Mutations in a minibinder designed against an HTH gntR-type domain-containing protein

The starting design is a helical minibinder of 63 residues, modelled against an HTH gntR-type domain-containing protein, with its fourth helix supplying much of the contact. All structures and binding effects described here are computed, and none is an experimental finding.

Target sequence: MILRIDFDSETPIYVQIKNQVIEGIAKSEIEIGEELPSVRALAEDIGVNMHTVNKAYNMLKDEGYIKIDRRKGAVVSLNLNQSIEKFREDLDENLYFYMAQCFNRNISKDEIKLYIDKVFLDFNNKENS

Starting design: ESLYELLKDKKVLRRLLRFYLGEDEDIDYEKYEDPEETIEFFEYNLGIDEEELKEKAEEFKKQ

Predicted starting complex, target first:
Amino acid sequence: MILRIDFDSETPIYVQIKNQVIEGIAKSEIEIGEELPSVRALAEDIGVNMHTVNKAYNMLKDEGYIKIDRRKGAVVSLNLNQSIEKFREDLDENLYFYMAQCFNRNISKDEIKLYIDKVFLDFNNKENS
Amino acid sequence: ESLYELLKDKKVLRRLLRFYLGEDEDIDYEKYEDPEETIEFFEYNLGIDEEELKEKAEEFKKQ
């Protein structure tokens, strides 16, 4: 697992870790059932303290992206359906707000559609042949 | 003094958890009452083997 932390960002490091794990799962760079590094191993690899990594792992667990196995540590396990309706409501609200921002900046609907296609190509990352 | 006995000392256990997880972490100390499960947590989740855990626990016991 390769994470790229931006220490100069306003985004907290534990949020960066969480987001990159979620994105890695979507891109199939992190597989379902994969064992993540121990908290110490990841902390040493990316140059942060252990409590930052532990916080990120706890958030991933609470959000349903990993489970804590007694003998394997943090394991990728998706349990995302328990709050799907709440997630869809949050998604709708957030997309509306981002679309309003795009509209005010004169970013066209077609530009947004092209970006969506590009992003989901990354997530499928297999060639259509 | 065994690692099991050290982990039953709640003051030692609390200092271990705060040291490795962070002082501002909201820690549910009841999850760590069983020494065997605590040792597994430190080793497999955190990456802290029994030798290191015992040395740190002994250090905290003395303080």
């Amino acid at each position: 697992m390769i994470l790229r932390i931006d220490f100069d960002s306003e985004t907290p490091i534990y949020v960066q870790i969480k987001n990159q794990v979620i994105e890695g799962i979507a891109k199939s760079e992190i597989e379902i059932g994969e064992e993540l590094p121990s908290v110490r191993a990841l902390a040493e690899d990316i140059g942060v303290n252990m409590h930052t990594v532990n916080k990120a792992y706890n958030m991933l667990k609470d959000e349903g992206y990993i489970k804590i196995d007694r003998r394997k540590g943090a394991v990728v396990s998706l349990n995302l359906n328990q709050s799907i309706e709440k997630f869809r409501e949050d998604l709708d609200e957030n997309l509306y707000f981002y679309m309003a921002q795009c509209f005010n900046r004169n970013i066209s609907k077609d530009e947004i559609k092209l970006y969506i296609d590009k992003v989901f190509l990354d997530f499928n990352n297999k060639e259509n042949s | 003094e065994s690692l099991y006995e050290l982990l039953k000392d709640k003051k030692v256990l609390r200092r271990l958890l705060r040291f490795y997880l962070g002082e501002d972490e909201d820690i549910d100390y009841e999850k760590y009452e069983d020494p065997e499960e605590t040792i597994e947590f430190f080793e497999y989740n955190l990456g802290i083997d029994e030798e290191e855990l015992k040395e740190k626990a002994e250090e905290f016991k003395k303080q």

In binder helix 4, E40 forms salt bridges with target loop residues R70 and R71, and Y44 packs against R71. Binder N45 and L46 make backbone hydrogen bonds with target V39 and R40, respectively. Binder I48 rests on target R40 and M50, E52 pairs with that arginine, and Y20 lies against that methionine. Binder E25 hydrogen-bonds to target N58, while binder K31 sits near the like-charged target K61.

Each candidate is made from, and compared with, the best design so far, called the reference. Mutations always refer to the binder and are carried forward only when a candidate becomes the reference.

The E25Y/E37Q change is predicted to hurt binding. In the reference, loop residue E25 hydrogen-bonds to target N58, and E37 in helix 4 grazes target R70. The candidate cannot be placed reliably, so its contacts are unknown and neither mutation can be singled out.

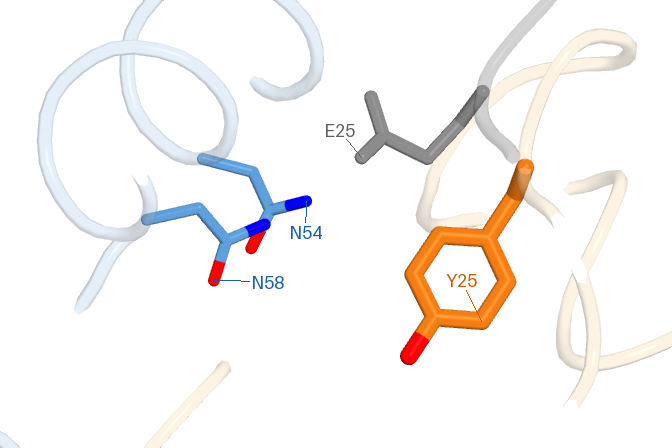
E25Y beside target N54 and N58, with the old side chain gray, the new one orange and target residues blue. Each close-up shows one of several predicted models, with close polar atoms joined by dashes; the text follows the consensus of the predictions, so the two can differ.

The model suggests that E52K leaves affinity far lower than before. E52, in helix 5, forms a salt bridge with target R40. No dependable binding mode emerges with lysine, plausibly because an attraction to the arginine becomes a repulsion.

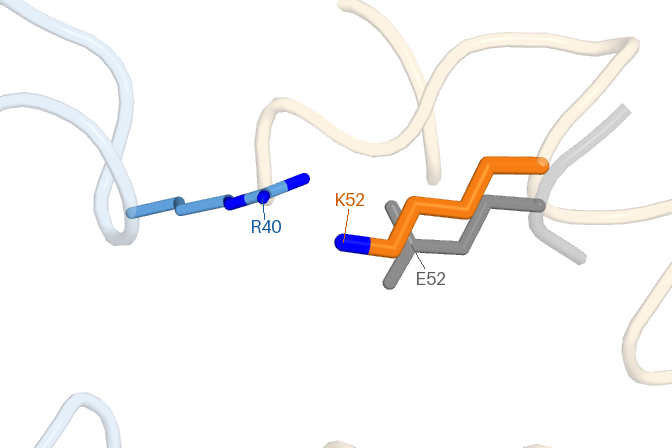
E52K and target R40.

There is reason to expect that N45H makes binding much weaker. N45 holds target V39 through a backbone hydrogen bond, which histidine could in principle keep. The candidate's placement is uncertain, and the known contacts do not explain the loss.

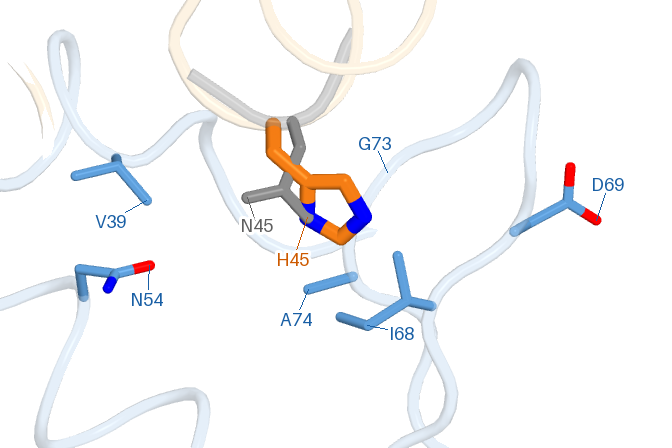
N45H laid onto the reference pose, with target V39, N54, I68, D69, G73 and A74.

For predicted binding, Y20D/L21F is very harmful. Both positions lie in helix 2, where Y20 packs against target M50 and L21 only brushes target H51 and N54. The complex is no longer modelled with confidence. A charged aspartate is a poor partner for methionine, although the bulkier phenylalanine may also contribute.

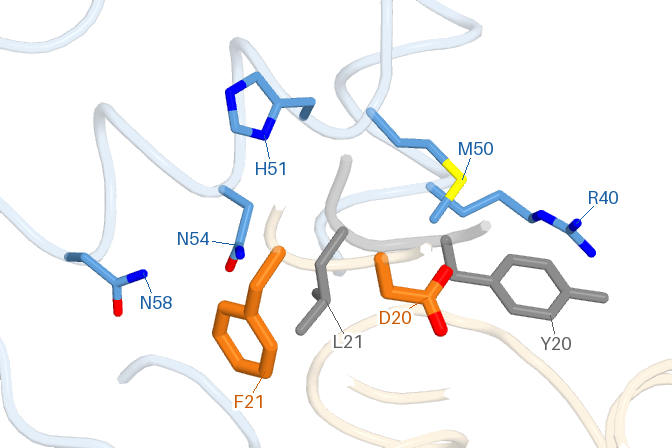
Y20D/L21F with target R40, M50, H51, N54 and N58.

With I48L, binding is predicted to weaken relative to the reference. I48, in the loop after helix 4, lies against target R40 and M50, whereas the leucine variant has no reliable pose. The two side chains share size and hydrophobicity, which suggests that branching matters here.

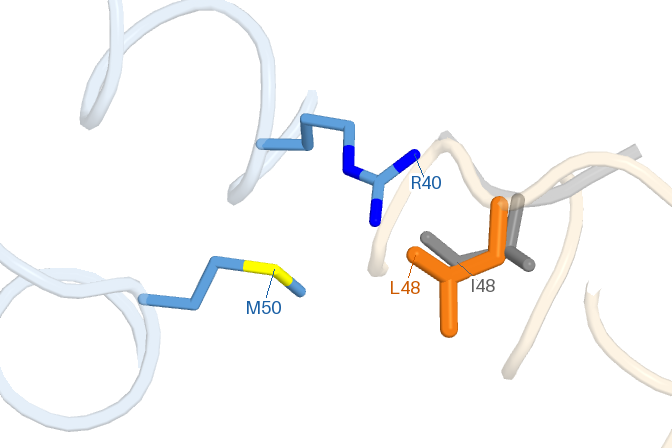
I48L with target R40 and M50.

In silico, Y20N should lower affinity sharply. It removes the ring that rests on target M50, and the model finds no convincing arrangement for the complex. Since this mutation stands alone, it suggests that a short polar side chain cannot replace tyrosine against the methionine.

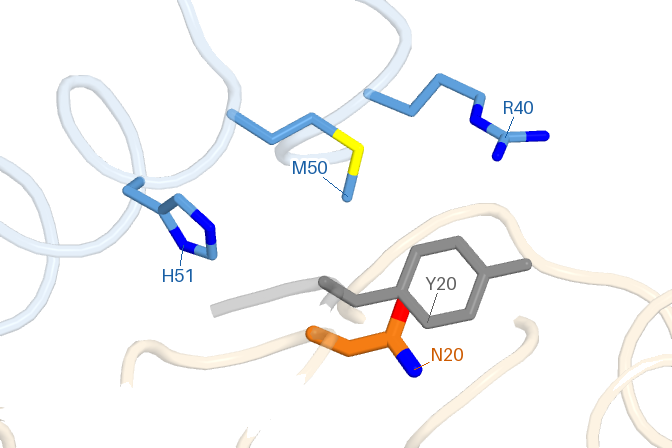
Y20N with target R40, M50 and H51.

The N45R/G47E change is expected to hurt binding severely. In the reference, N45 bonds to the backbone of target V39, and loop residue G47 lies just within reach of target S38 and R40. The candidate's pose is unresolved. Arginine may be unwelcome beside the nonpolar valine, or the loop may need glycine's flexibility.

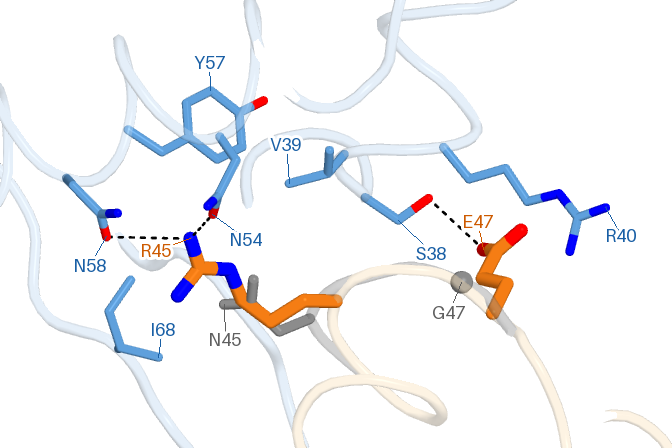
N45R/G47E with target S38, V39, R40, N54, Y57, N58 and I68.

The model suggests that E40D/Y44H leaves affinity higher than before. Binder E40 contacts and forms salt bridges with both target R70 and R71, whereas the shorter D40 engages only R70. H44 keeps the tyrosine's packing against R71 and adds a hydrogen bond to its backbone. That bond may offset the lost salt bridge, but the two effects cannot be separated. This candidate becomes the reference.

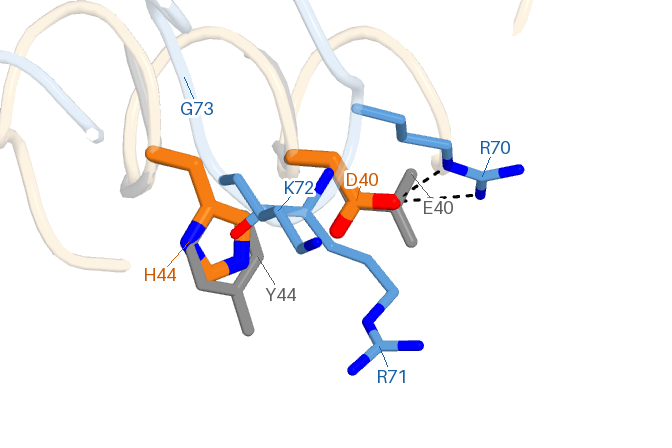
E40D/Y44H with target R70, R71, K72 and G73.

There is reason to expect that E36D/I48Y makes binding much weaker. E36, in helix 4, has only marginal contact with target R70, while I48 sits against target R40 and M50. No trustworthy pose is obtained. A large ring may fit poorly in isoleucine's place, though the aspartate could share responsibility.

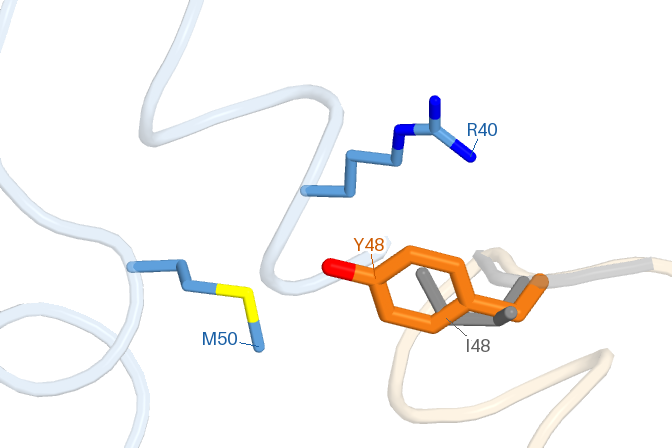
I48Y with target R40 and M50.

For predicted binding, N45Y is highly beneficial. Tyrosine retains the backbone hydrogen bond to target V39, packs against target V39, Y57, I68, G73 and A74, and hydrogen-bonds to target N54. It appears to fill a largely nonpolar pocket that asparagine leaves open, with a hydroxyl suited to the polar rim.

Elsewhere, binder L21 and K31 gain backbone hydrogen bonds with target N54 and R70, respectively, and binder L46 reaches target M50. Binder D40 loses its salt bridge to R70. N45Y is carried forward into the reference.

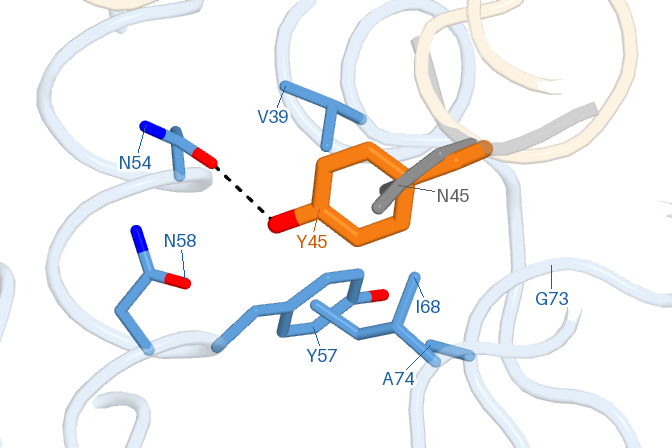
N45Y with target V39, N54, Y57, N58, I68, G73 and A74.

With L21D/K31E, binding is predicted to weaken relative to the reference. Both positions keep their backbone hydrogen bonds, to target N54 and R70 respectively, and D21 adds another bond to N54. However, binder H44 loses its bond to the backbone of target R71. That loss, or the cost of partly burying an aspartate, may outweigh the added polar contact.

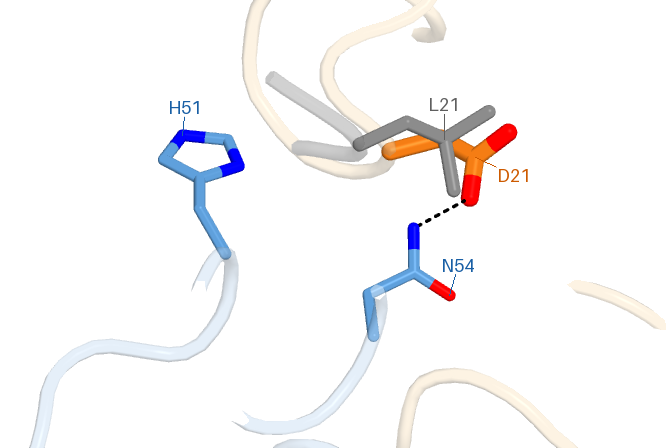
L21D with target H51 and N54.

In silico, E25M/H44Y should raise affinity. E25 by now only skims target N54, K55 and N58, whereas the flexible, uncharged methionine packs against N58. Restoring Y44 keeps contact with target R71 but gives up histidine's bond to that backbone and its packing on target R70. Binder D40 regains its salt bridge with R70, and binder K31 loses its backbone bond there. Better packing and charge pairing may explain the gain, without either mutation being isolated. Both enter the reference.

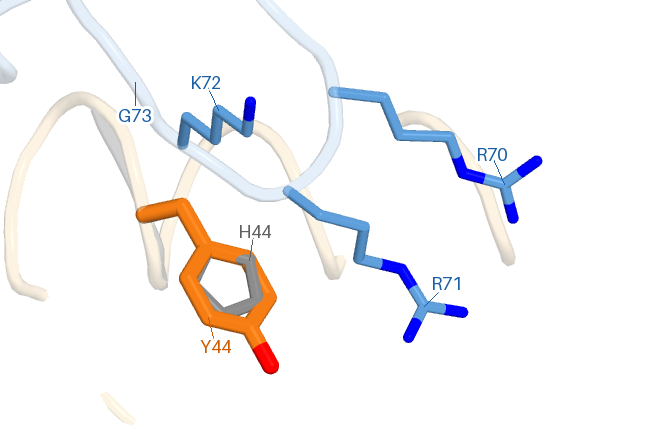
H44Y with target R70, R71, K72 and G73.

The Y45P change is predicted to hurt binding greatly. Proline keeps the backbone bond to target V39 and touches target I68 and G73, but loses the packing on V39, Y57 and A74 and the hydrogen bond to N54. Binder F19, L21 and M25 also lose their contacts with target H51, N54 and N58, despite new contacts from binder L21 to H51 and Y44 to R70. The small ring probably leaves the pocket underfilled and may distort helix 4.

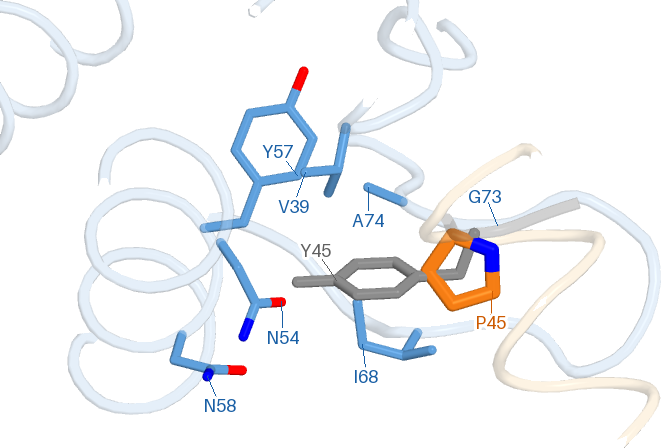
Y45P with target V39, N54, Y57, N58, I68, G73 and A74.

The model suggests that D40E/Y44W leaves affinity lower than before. Binder D40 pairs with both target R70 and R71, while E40 engages R71 alone. Tryptophan spreads across both arginines, where tyrosine covers only R71. The added packing may not repay the lost salt bridge, though the contribution of each mutation is unknown.

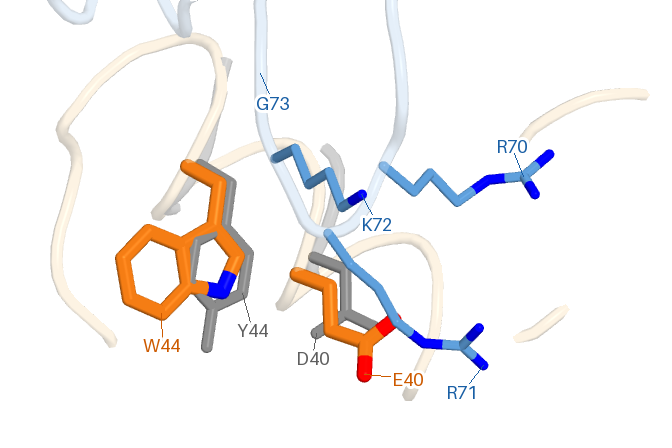
D40E/Y44W with target R70, R71, K72 and G73.

There is reason to expect that G47W makes binding much weaker. Glycine makes only glancing contact with target S38 and R40, and the tryptophan variant cannot be positioned with confidence. As may also apply to glutamate at this position, the side chain could crowd the target or disfavor a loop conformation that glycine permits.

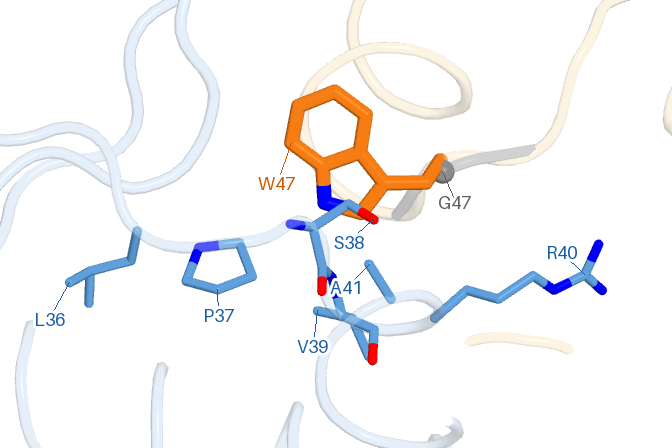
G47W laid onto the reference pose, with target L36, P37, S38, V39, R40 and A41.

For predicted binding, Y20F/Y44E is harmful. Unlike tyrosine, F20 does not settle on target M50 and only brushes it, R40 and H51. E44 still lies against target R71 but forms no salt bridge. Around target R70, binder E37 loses its salt bridge and packing and binder D40 its packing, while binder K31 and Y32 gain contacts. Either the looser fit at M50 or this rearrangement could be responsible.

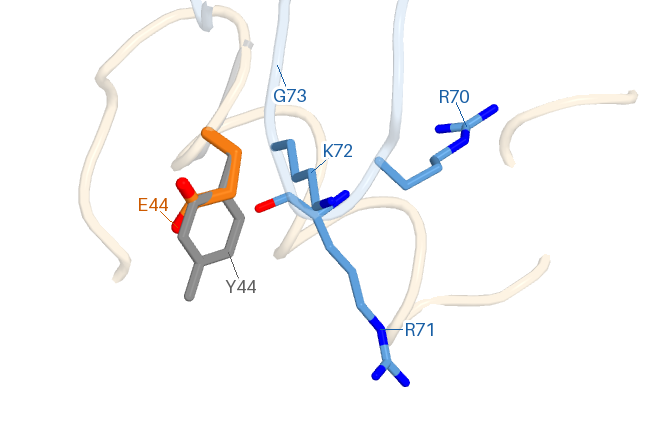
Y44E with target R70, R71, K72 and G73.

With Y20Q/D40R, binding is predicted to weaken greatly relative to the reference. Q20 scarcely reaches target M50. The new binder arginine forfeits the salt bridges with target R70 and R71 and places a positive charge against R71. Binder M25 and I48 also lose their packing on target N58 and R40, respectively. Repulsion and reduced packing probably both contribute.

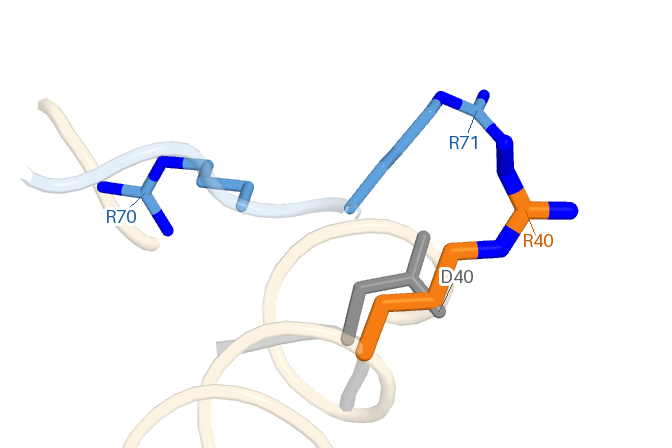
D40R with target R70 and R71.

In silico, E36Q/I48N should lower affinity sharply. Q36 has no persistent target contact, but E36 had only a slight one with target R70. N48 trades isoleucine's packing on target R40 and M50 for a hydrogen bond to R40. The lost nonpolar surface is the likelier cause, consistent with a need for isoleucine's particular shape.

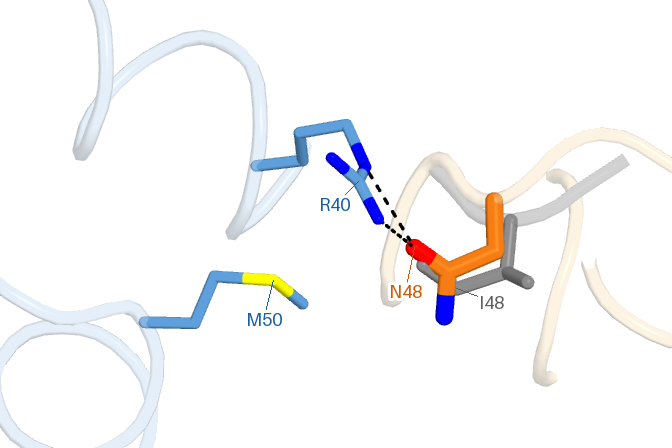
I48N with target R40 and M50.

The Y45H/E52Y change is expected to hurt binding severely. It replaces both the tyrosine that packs among target V39, Y57, I68 and A74 and the glutamate paired with target R40, and no reliable complex results. Histidine is smaller and more polar than tyrosine, and Y52 cannot form a salt bridge, so either could explain the decline.

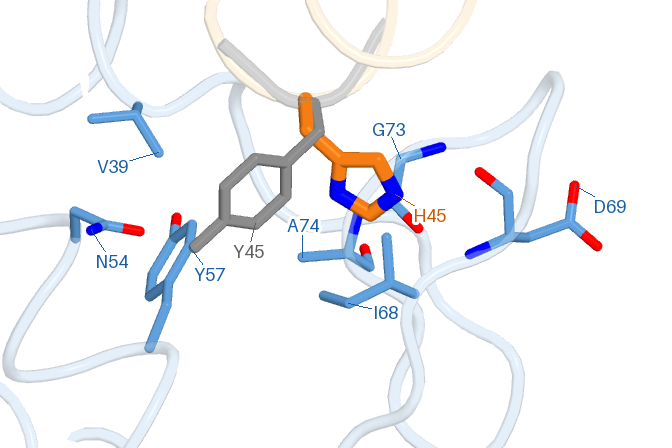
Y45H laid onto the reference pose, with target V39, N54, Y57, I68, D69, G73 and A74.

The best design overall is the reference established by E25M/H44Y. Position 44 having returned to tyrosine, it differs from the start by E25M/E40D/N45Y. It has a confidently modelled interface and is predicted to bind far better than the starting design.

Final design: ESLYELLKDKKVLRRLLRFYLGEDMDIDYEKYEDPEETIDFFEYYLGIDEEELKEKAEEFKKQ

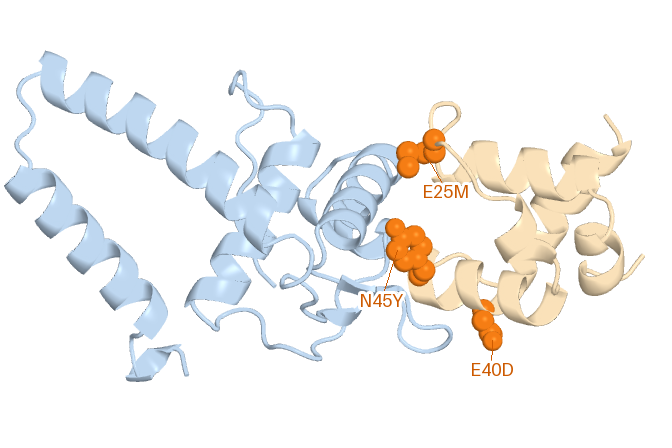
The final complex, with the target pale blue, the binder pale orange and side chains that differ from the start as orange spheres.

The predictions favor, above all, tyrosine at binder position 45, filling the pocket formed by target V39, Y57, I68 and A74 and hydrogen-bonding to N54. Asparagine, histidine and proline serve less well. They also favor covering target M50 with binder Y20, L46 and I48, where even leucine in place of isoleucine is costly. Backbone hydrogen bonds from binder positions 19, 21, 45 and 46 to target H51, N54, V39 and R40, respectively, support this packing.

The target's arginines favor acidic partners in the models, with binder E52 facing target R40 and binder E37 and D40 facing the R70 and R71 loop. Binder Y44 against target R71 and M25 against target N58 complete the preferred interface, although the evidence for positions 25, 37, 40 and 44 comes only from paired mutations. The predictions argue against positive charges opposite the arginines, small polar side chains facing target M50, and bulk in place of binder G47.